The binder covers a helical surface of the phosphorelay protein LuxU, where nonpolar side chains lie among histidines and charged residues. It is a nanobody, numbered here sequentially along its chain. All structures and binding effects described below are computed, not measured.

Target sequence: MIKYRIDEALFQKSTGAEFTSNKGIHFRRLAVSGLKALHADVIEQSYSNKTLAHRLKGIVSACGLNDVASVCQKLELYDGVLNEKRTRKIISDMALNSICSLSI

Starting binder: EVQLVESGGGLVQPGGSLRLSCAASGFTFSVYVMYWVRQAPGKGLEWVSEIFTDVDLTKYADSVEGRFTISRDNAKNTLYLQMNSLRPEDTAVYYCAKLNFSRSGGRIYFGSRGQGTLVTVSS

Computed backbone of the complex, before any changes:
């Protein structure tokens, strides 16, 4: 289980709430729920890797998970060139580790 | 494809009760945070209530807290809103929605919602 570094200043700028405040914790719970839903879609193979990377980027960008967002940007940009199975595993692993990083 | 179908609206007197239902399909309902939102005539969308998946956490707009109860049945892929002590200002089209994040991050948007069910509270 890997915990990613979180840019708490960006979290506050993006959400309007301090990372450990009650409102910050509420947003983190929403983000964790979004990541769990995304991970379920990864397992179900319901969407393309490009779509999944885009969705993951949307959630983690809001949360100050800058390194994850950067990887998602590359996965989205290079879709069709990358190994599909390995890319899906990368998205799955990042979703789970992002859940760990945001969990209370 | 995501489908959400609201039902249970109707005409009711002030002080009355209604129970709304939302049948969900095309996604894994049990893992999504779900919402009720409403749109009164000539107004924008107003957030009403929110329910999480795996914790007993619900939230309500101040205008409905104490009168409305959100619930879900994950086995039936159905979201509910029990509305008691209805007032004329509760008149609106009610929509259920699932949690979505914006494309550029930072915002929660209700882009996946049904066609709505009309609730009219009038003498």
């Amino acid at each position: 289980m890997i915990k990613y570094r979180i840019d708490e200043a960006l979290f506050q700028k993006s959400t309007g709430a301090e990372f450990t405040s009650n409102k910050g914790i509420h947003f983190r719970r929403l983000a964790v729920s979004g990541l769990k839903a995304l991970h379920a879609d990864v397992i179900e193979q319901s969407y393309s890797n490009k779509t999944l990377a885009h969705r993951l980027k949307g959630i983690v960008s809001a949360c100050g998970l800058n390194d994850v967002a950067s990887v998602c940007q590359k996965l989205e940009l290079y879709d069709g060139v990358l190994n599909e199975k390995r890319t899906r595993k990368i998205i799955s692993d990042m979703a789970l580790n992002s859940i760990c990083s945001l969990s209370i | 494809e995501v489908q959400l179908v609201e039902s249970g609206g109707g005409l009711v007197q002030p002080g009355g009760s209604l129970r709304l239902s939302c049948a969900a399909s095309g996604f894994t309902f049990s893992v999504y945070v779900m919402y009720w939102v409403r749109q009164a005539p000539g107004k924008g969308l107003e957030w009403v209530s929110e329910i999480f998946t795996d914790v007993d956490l619900t939230k309500y707009a101040d205008s409905v807290e104490g009168r409305f109860t959100i619930s879900r049945d994950n086995a039936k892929n159905t979201l509910y809103l029990q509305m008691n002590s209805l007032r004329p200002e509760d008149t609106a089209v009610y929509y259920c929605a699932k949690l979505n994040f914006s494309r550029s991050g930072g915002r929660i948007y209700f882009g996946s919602r049904g066609q709505g069910t009309l609730v009219t509270v009038s003498s």

At the start, Val31 and Tyr32 of the binder's CDR1 loop rest against target Ala37, and Val33 against Leu30. In CDR2, Phe52 lies across target His26, Arg29 and Leu30, while Phe101 of CDR3 meets target Phe27, Leu30, Ala31 and Ile59. Each candidate is made from and compared with the best design so far, called the parent, and its mutations carry forward only if it ranks higher.

## Candidate 1

If the binder takes on F52Y/F101Y/G106H, its engagement with LuxU will likely be severely impaired. No reliable pose emerges. Both phenylalanines gain hydroxyls that may be costly to bury, and histidine adds bulk near target Ser14 and Ala62, but these effects cannot be separated here.

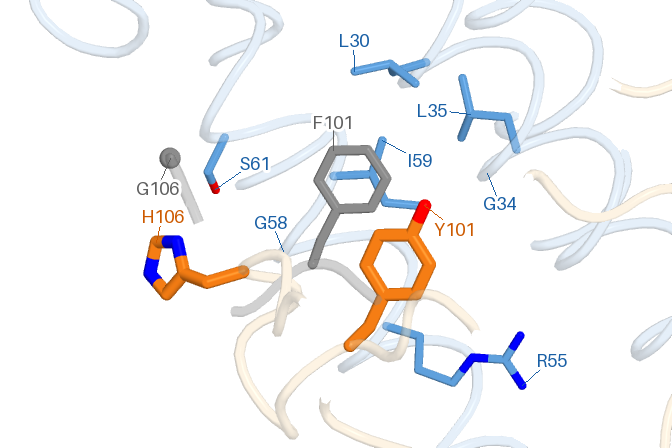
F101Y and G106H on the parent's pose near target Leu30, Ile59 and Ser61, with old side chains gray, new ones orange and target residues blue. In every panel, a dashed line is a polar contact in that particular model; a bond that most other predictions lack is treated as absent in the text.

## Candidate 2

For V31R, the predicted consequence for complex formation is a large loss. Valine rests on target Ala37 in the parent, whereas the longer, charged arginine yields no dependable pose, leaving the cause unclear.

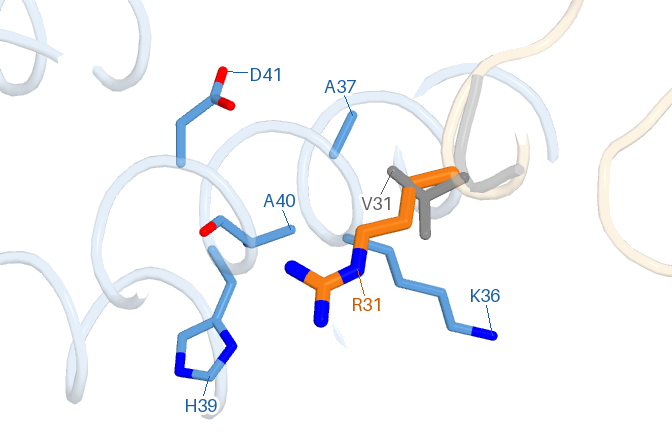
V31R on the parent's pose, near target Lys36, Ala37 and Ala40.

## Candidate 3

Compared with the parent, V33F produces far looser predicted binding. Valine fits against target Leu30, and the uncertain placement of the mutant suggests that a ring is too large here.

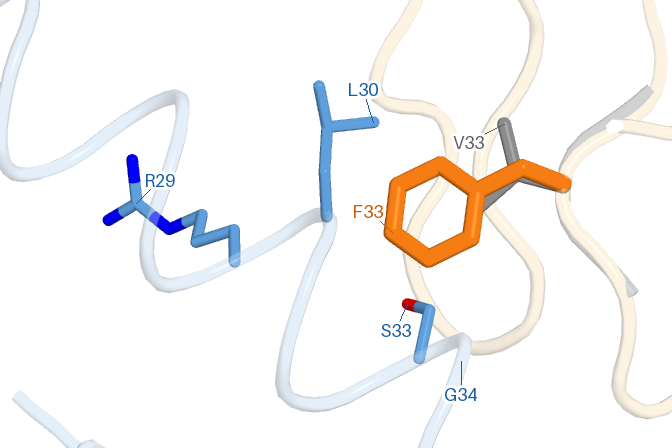
V33F overlaid on the parent complex, beside target Leu30 and Ser33.

## Candidate 4

With T53P, engagement will likely be enhanced, and this candidate becomes the parent. Threonine makes no lasting contact; proline grazes target Ser33, and the binder's neighboring Phe52 now also presses against that serine. Proline restricts the backbone and may thereby hold CDR2 in a favorable shape.

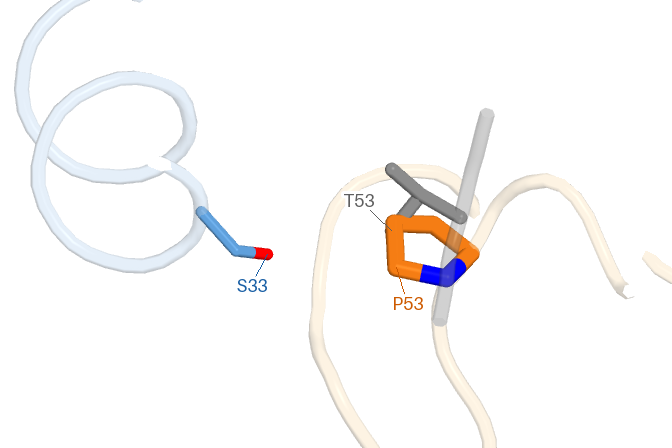
T53P beside target Ser33.

## Candidate 5

The computed consequence of V33N/E50F/G105L is a large loss of binding, with no credible pose. Asparagine puts a polar group where valine meets target Leu30, and phenylalanine cannot keep glutamate's hydrogen bond to target His26. Either could matter, as could replacing the binder's flexible Gly105, which has no stable contact.

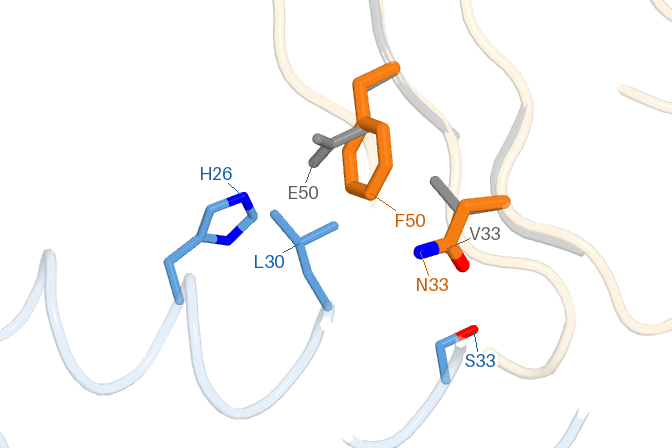
E50F and V33N on the parent's pose, near target His26, Leu30 and Ser33.

## Candidate 6

Relative to the parent, V33F/L99E/S102G gives much looser modelled binding, and the pose is unresolved. Binder Leu99 skims target Leu30 and Gly34, where a charge may be unwelcome, and Ser102 skims target Gly58. V33F, already damaging alone, could suffice to explain the result.

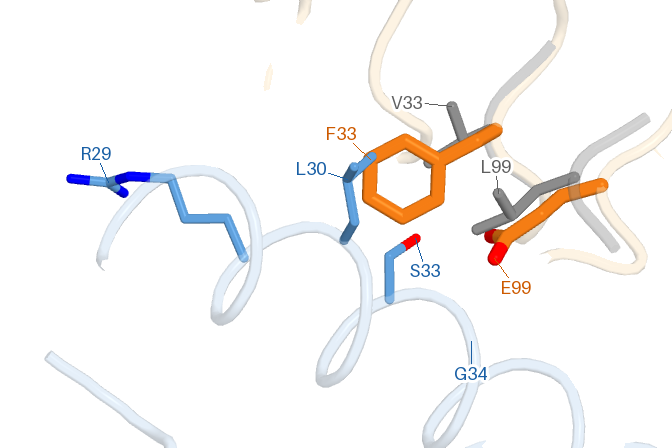
V33F and L99E overlaid on the parent complex, near target Leu30 and Gly34.

## Candidate 7

If the binder takes on V31R with Pro53 present, engagement will again likely be greatly impaired. Valine's contact with target Ala37 gives way to an uncertain pose, so the proline does not rescue this mutation.

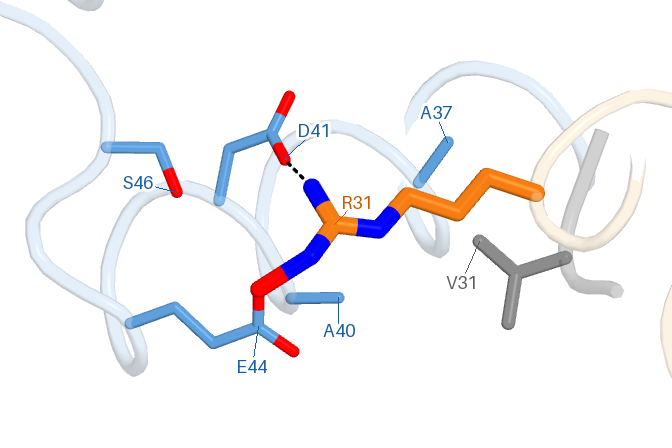
V31R with target Ala37, Ala40, Asp41 and Glu44.

## Candidate 8

V55G makes essentially no difference to predicted complex formation, and the parent stands. Neither valine nor glycine holds a contact with LuxU, which suggests that this side chain is dispensable.

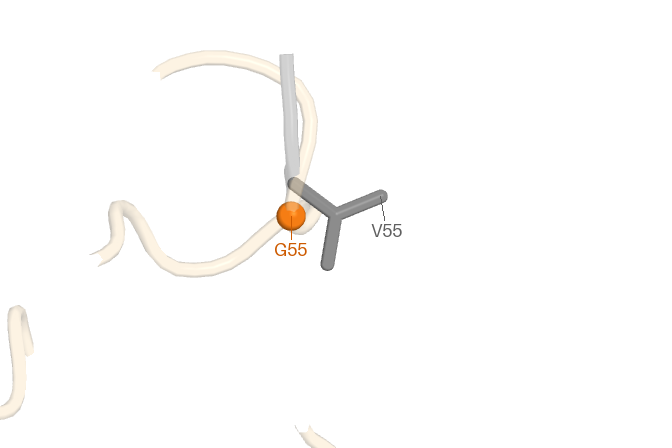
V55G, with no target residue close enough to draw.

## Candidate 9

Set against the parent, V31E produces far looser predicted binding. No trustworthy pose remains. Glutamate trades valine's nonpolar contact with target Ala37 for a carboxylate, which nearby target Asp41 and Glu44 may repel.

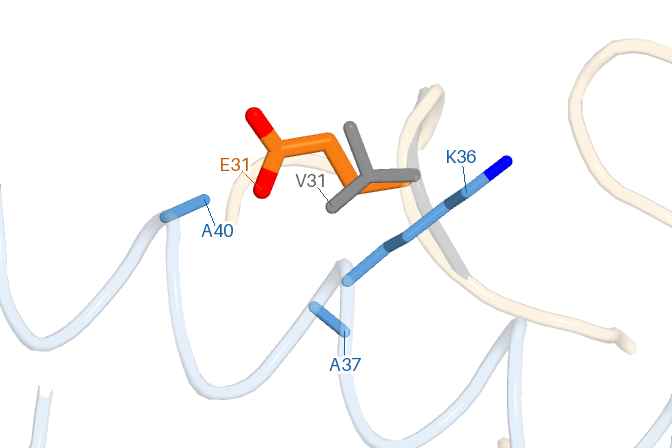
V31E on the parent's pose, near target Lys36, Ala37 and Ala40.

## Candidate 10

With F101W, engagement will likely be impaired. Tryptophan keeps phenylalanine's contacts with target Phe27, Ala31 and Ile59 and adds Leu30 and Ala62, while binder Leu99 settles against target Leu30. The added contacts do not explain the decline; the larger ring may fit only with strain.

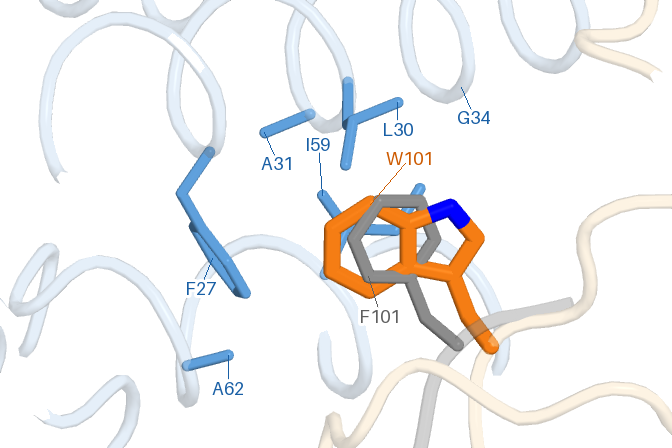
F101W among target Phe27, Leu30, Ala31, Ile59 and Ala62.

## Candidate 11

For V31L/V33W/L99F, the expected effect on complex formation is a large loss, without a reliable pose. The mutations enlarge side chains facing target Ala37 and Leu30. Crowding by binder Trp33 would agree with V33F, although this candidate does not isolate it.

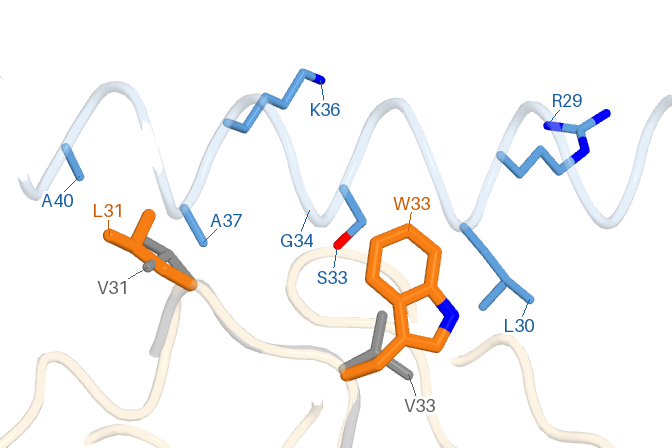
V33W and V31L on the parent's pose, near target Leu30, Ser33 and Ala37.

## Candidate 12

Compared with the parent, G106D gives looser computed binding. Glycine brushes target Phe27, whereas aspartate brushes Ser14 and Ala62 and forms no salt bridge. An unpaired charge or the loss of glycine's backbone freedom may be responsible.

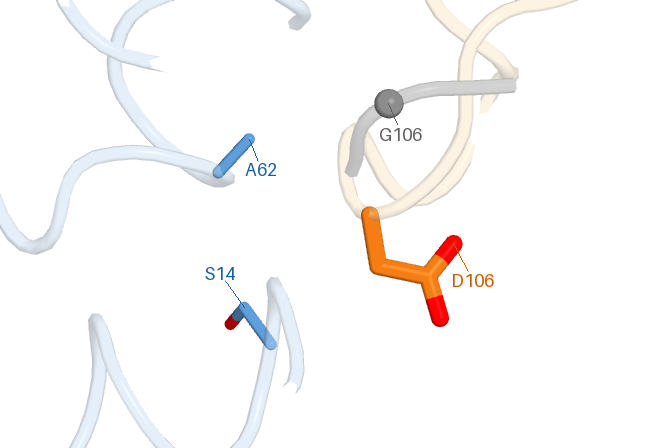
G106D near target Ser14 and Ala62, with the parent laid onto the new pose.

## Candidate 13

If the binder acquires F52L/L57V/F101L, engagement will likely be sharply reduced. It can no longer be placed with confidence. Leucines may fail to fill the spaces left by the rings against target His26 and Phe27, while L57V shortens a side chain grazing target Arg29. No single mutation can be blamed.

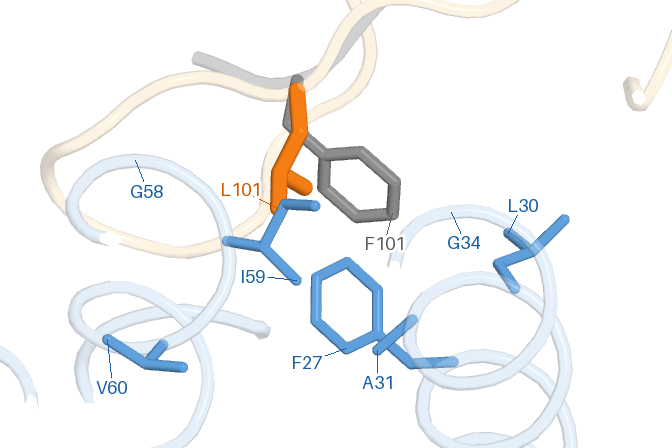
F101L on the parent's pose, among target Phe27, Ala31 and Ile59.

## Candidate 14

L99D brings a large predicted loss in complex formation, leaving no credible pose. Although leucine only skims target Leu30 and Gly34, aspartate there would probably shed water without finding a compensating partner. Even a light contact can thus constrain the chemistry of a position.

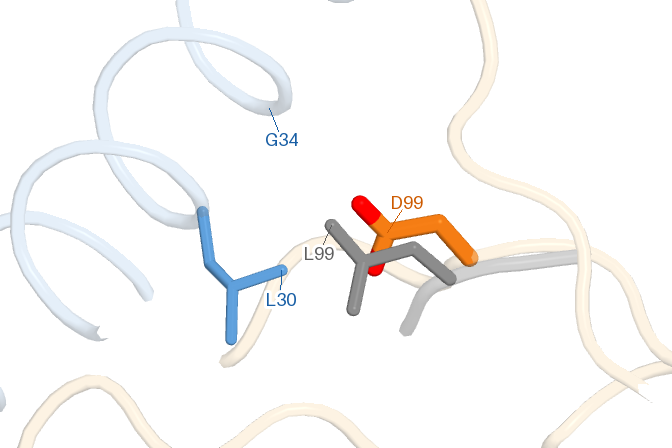
L99D overlaid on the parent complex, beside target Leu30 and Gly34.

## Candidate 15

Relative to the parent, F101Y produces far looser predicted binding and an unresolved pose. Phenylalanine sits among target Phe27, Ala31 and Ile59, whose side chains cannot hydrogen-bond to an added hydroxyl and may leave it no room. This mutation could by itself account for candidate 1.

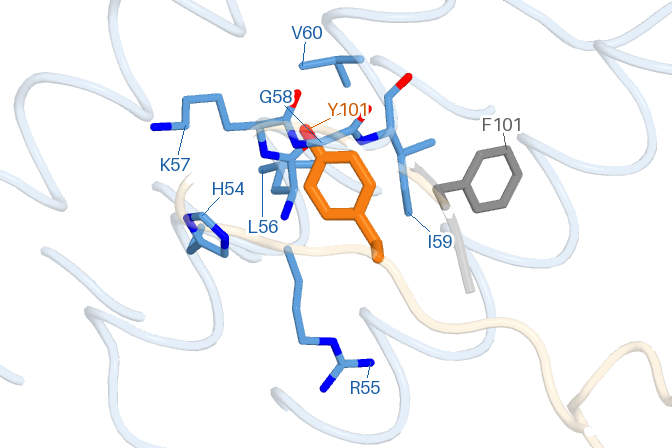
F101Y on the parent's pose, near target Arg55, Gly58 and Ile59.

## Candidate 16

With V31L/V55G/S104T, engagement will likely be enhanced, and all three mutations pass into the new parent. Leucine, like valine, lies against target Ala37, while binder positions 55 and 104 make no stable contact before or after. Leucine may fit better or threonine may influence CDR3, but the contacts do not settle the matter.

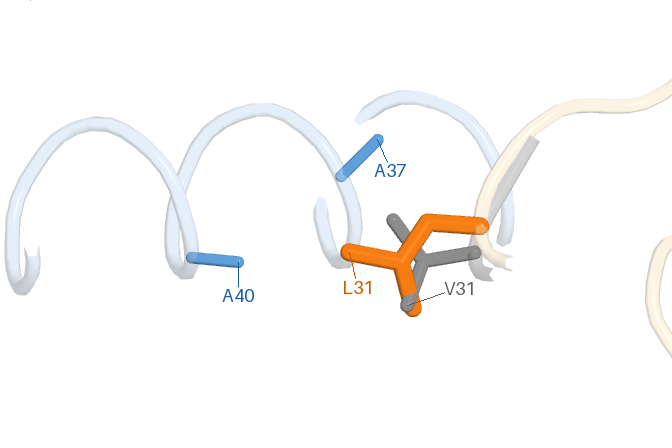
V31L beside target Ala37 and Ala40.

## Candidate 17

For L31R, the predicted consequence is a gain in binding, making this the parent. Arginine keeps the contact with target Ala37, extends along Ala40 and forms a salt bridge with Glu44, a plausible match for its nonpolar stem and charged tip. Yet the design differs from the poorly ranked candidate 7 only by V55G/S104T. Arginine's benefit therefore appears to depend on one or both, for reasons the contacts do not reveal.

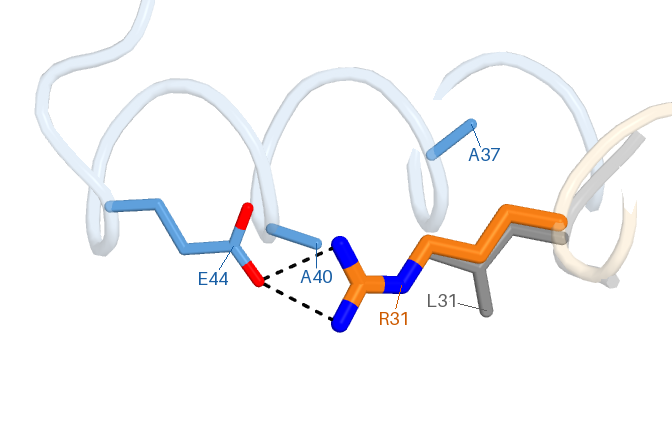
L31R with target Ala37, Ala40 and Glu44.

## Candidate 18

Against this parent, Y32R/V33L/F101L gives much looser modelled binding, with no dependable pose. Binder Tyr32 touches target Ala37 and hydrogen-bonds to Arg55, which an arginine might instead repel. The leucines also alter side chains facing target Leu30, so the cause may be shared.

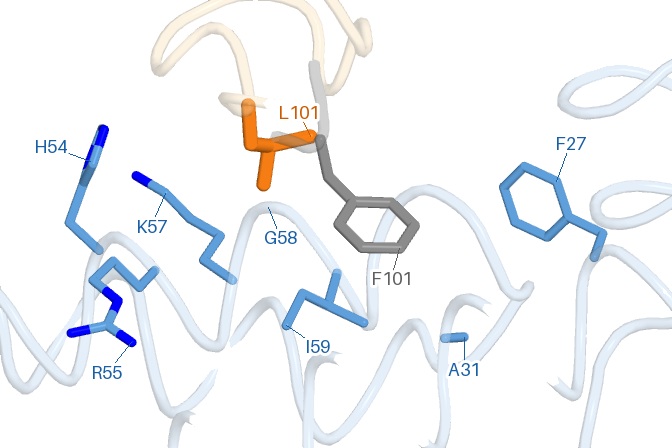
F101L overlaid on the parent complex, near target Phe27, Ala31 and Ile59.

## Candidate 19

If the binder takes on S30D/D54Y/R103L, engagement will likely be impaired. Binder Arg103 lies against target His54 and hydrogen-bonds to it, despite the like charge of nearby Lys57; leucine merely grazes target Lys57, Gly58 and Ser61. Binder positions 30 and 54 lack stable contacts in either design, so the lost histidine interaction is a plausible but unproven cause.

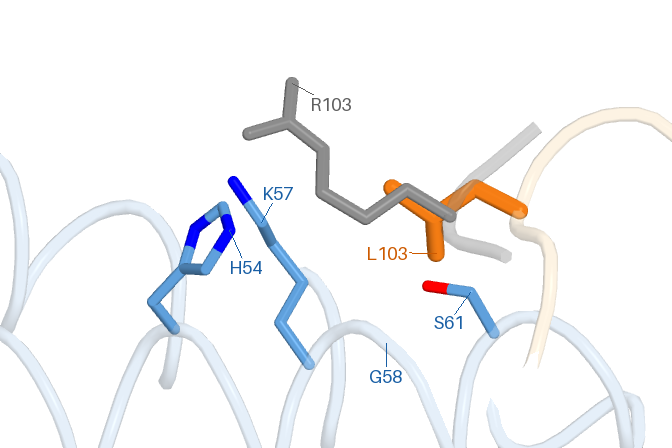
R103L near target His54, Lys57, Gly58 and Ser61.

## What the predictions favor

The best design of the series is candidate 17, which carries V31R/T53P/V55G/S104T. It ranks far above the start, and its interface is predicted with confidence.

Final binder: EVQLVESGGGLVQPGGSLRLSCAASGFTFSRYVMYWVRQAPGKGLEWVSEIFPDGDLTKYADSVEGRFTISRDNAKNTLYLQMNSLRPEDTAVYYCAKLNFSRTGGRIYFGSRGQGTLVTVSS

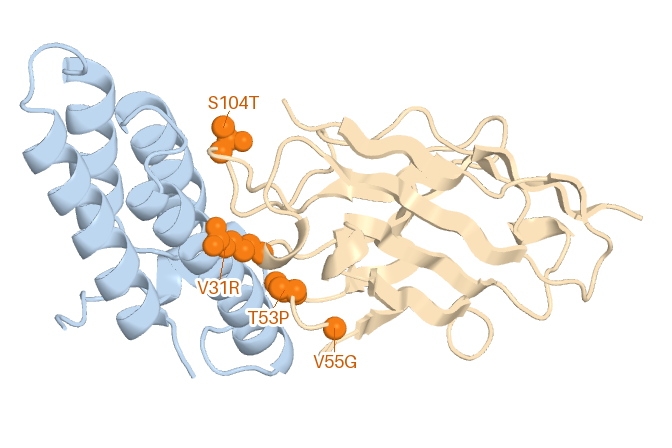
The final complex, with LuxU pale blue, the binder pale orange and side chains that differ from the start as orange spheres.

The predictions favor a closely fitted nonpolar center around target Phe27 and Leu30, supplied by binder Val33, Phe52, Phe101 and Ile108. Position 101 prefers phenylalanine to tryptophan and especially to tyrosine, position 33 prefers compact valine to an aromatic ring, and proline at 53 appears to support Phe52.

Polar partners surround this center. Binder Glu50 and Lys59 meet target His26, while binder Tyr32 and Arg103 hydrogen-bond to target Arg55 and His54, respectively, although none is tested alone. Binder Arg31 reaches target Glu44, but is favored only in the background containing Gly55 and Thr104.

The predictions argue against acidic residues at binder positions 31, 99 and 106, and against extra bulk at 33 or 101. On this surface, matching shape and polarity appears to count for more than adding contacts.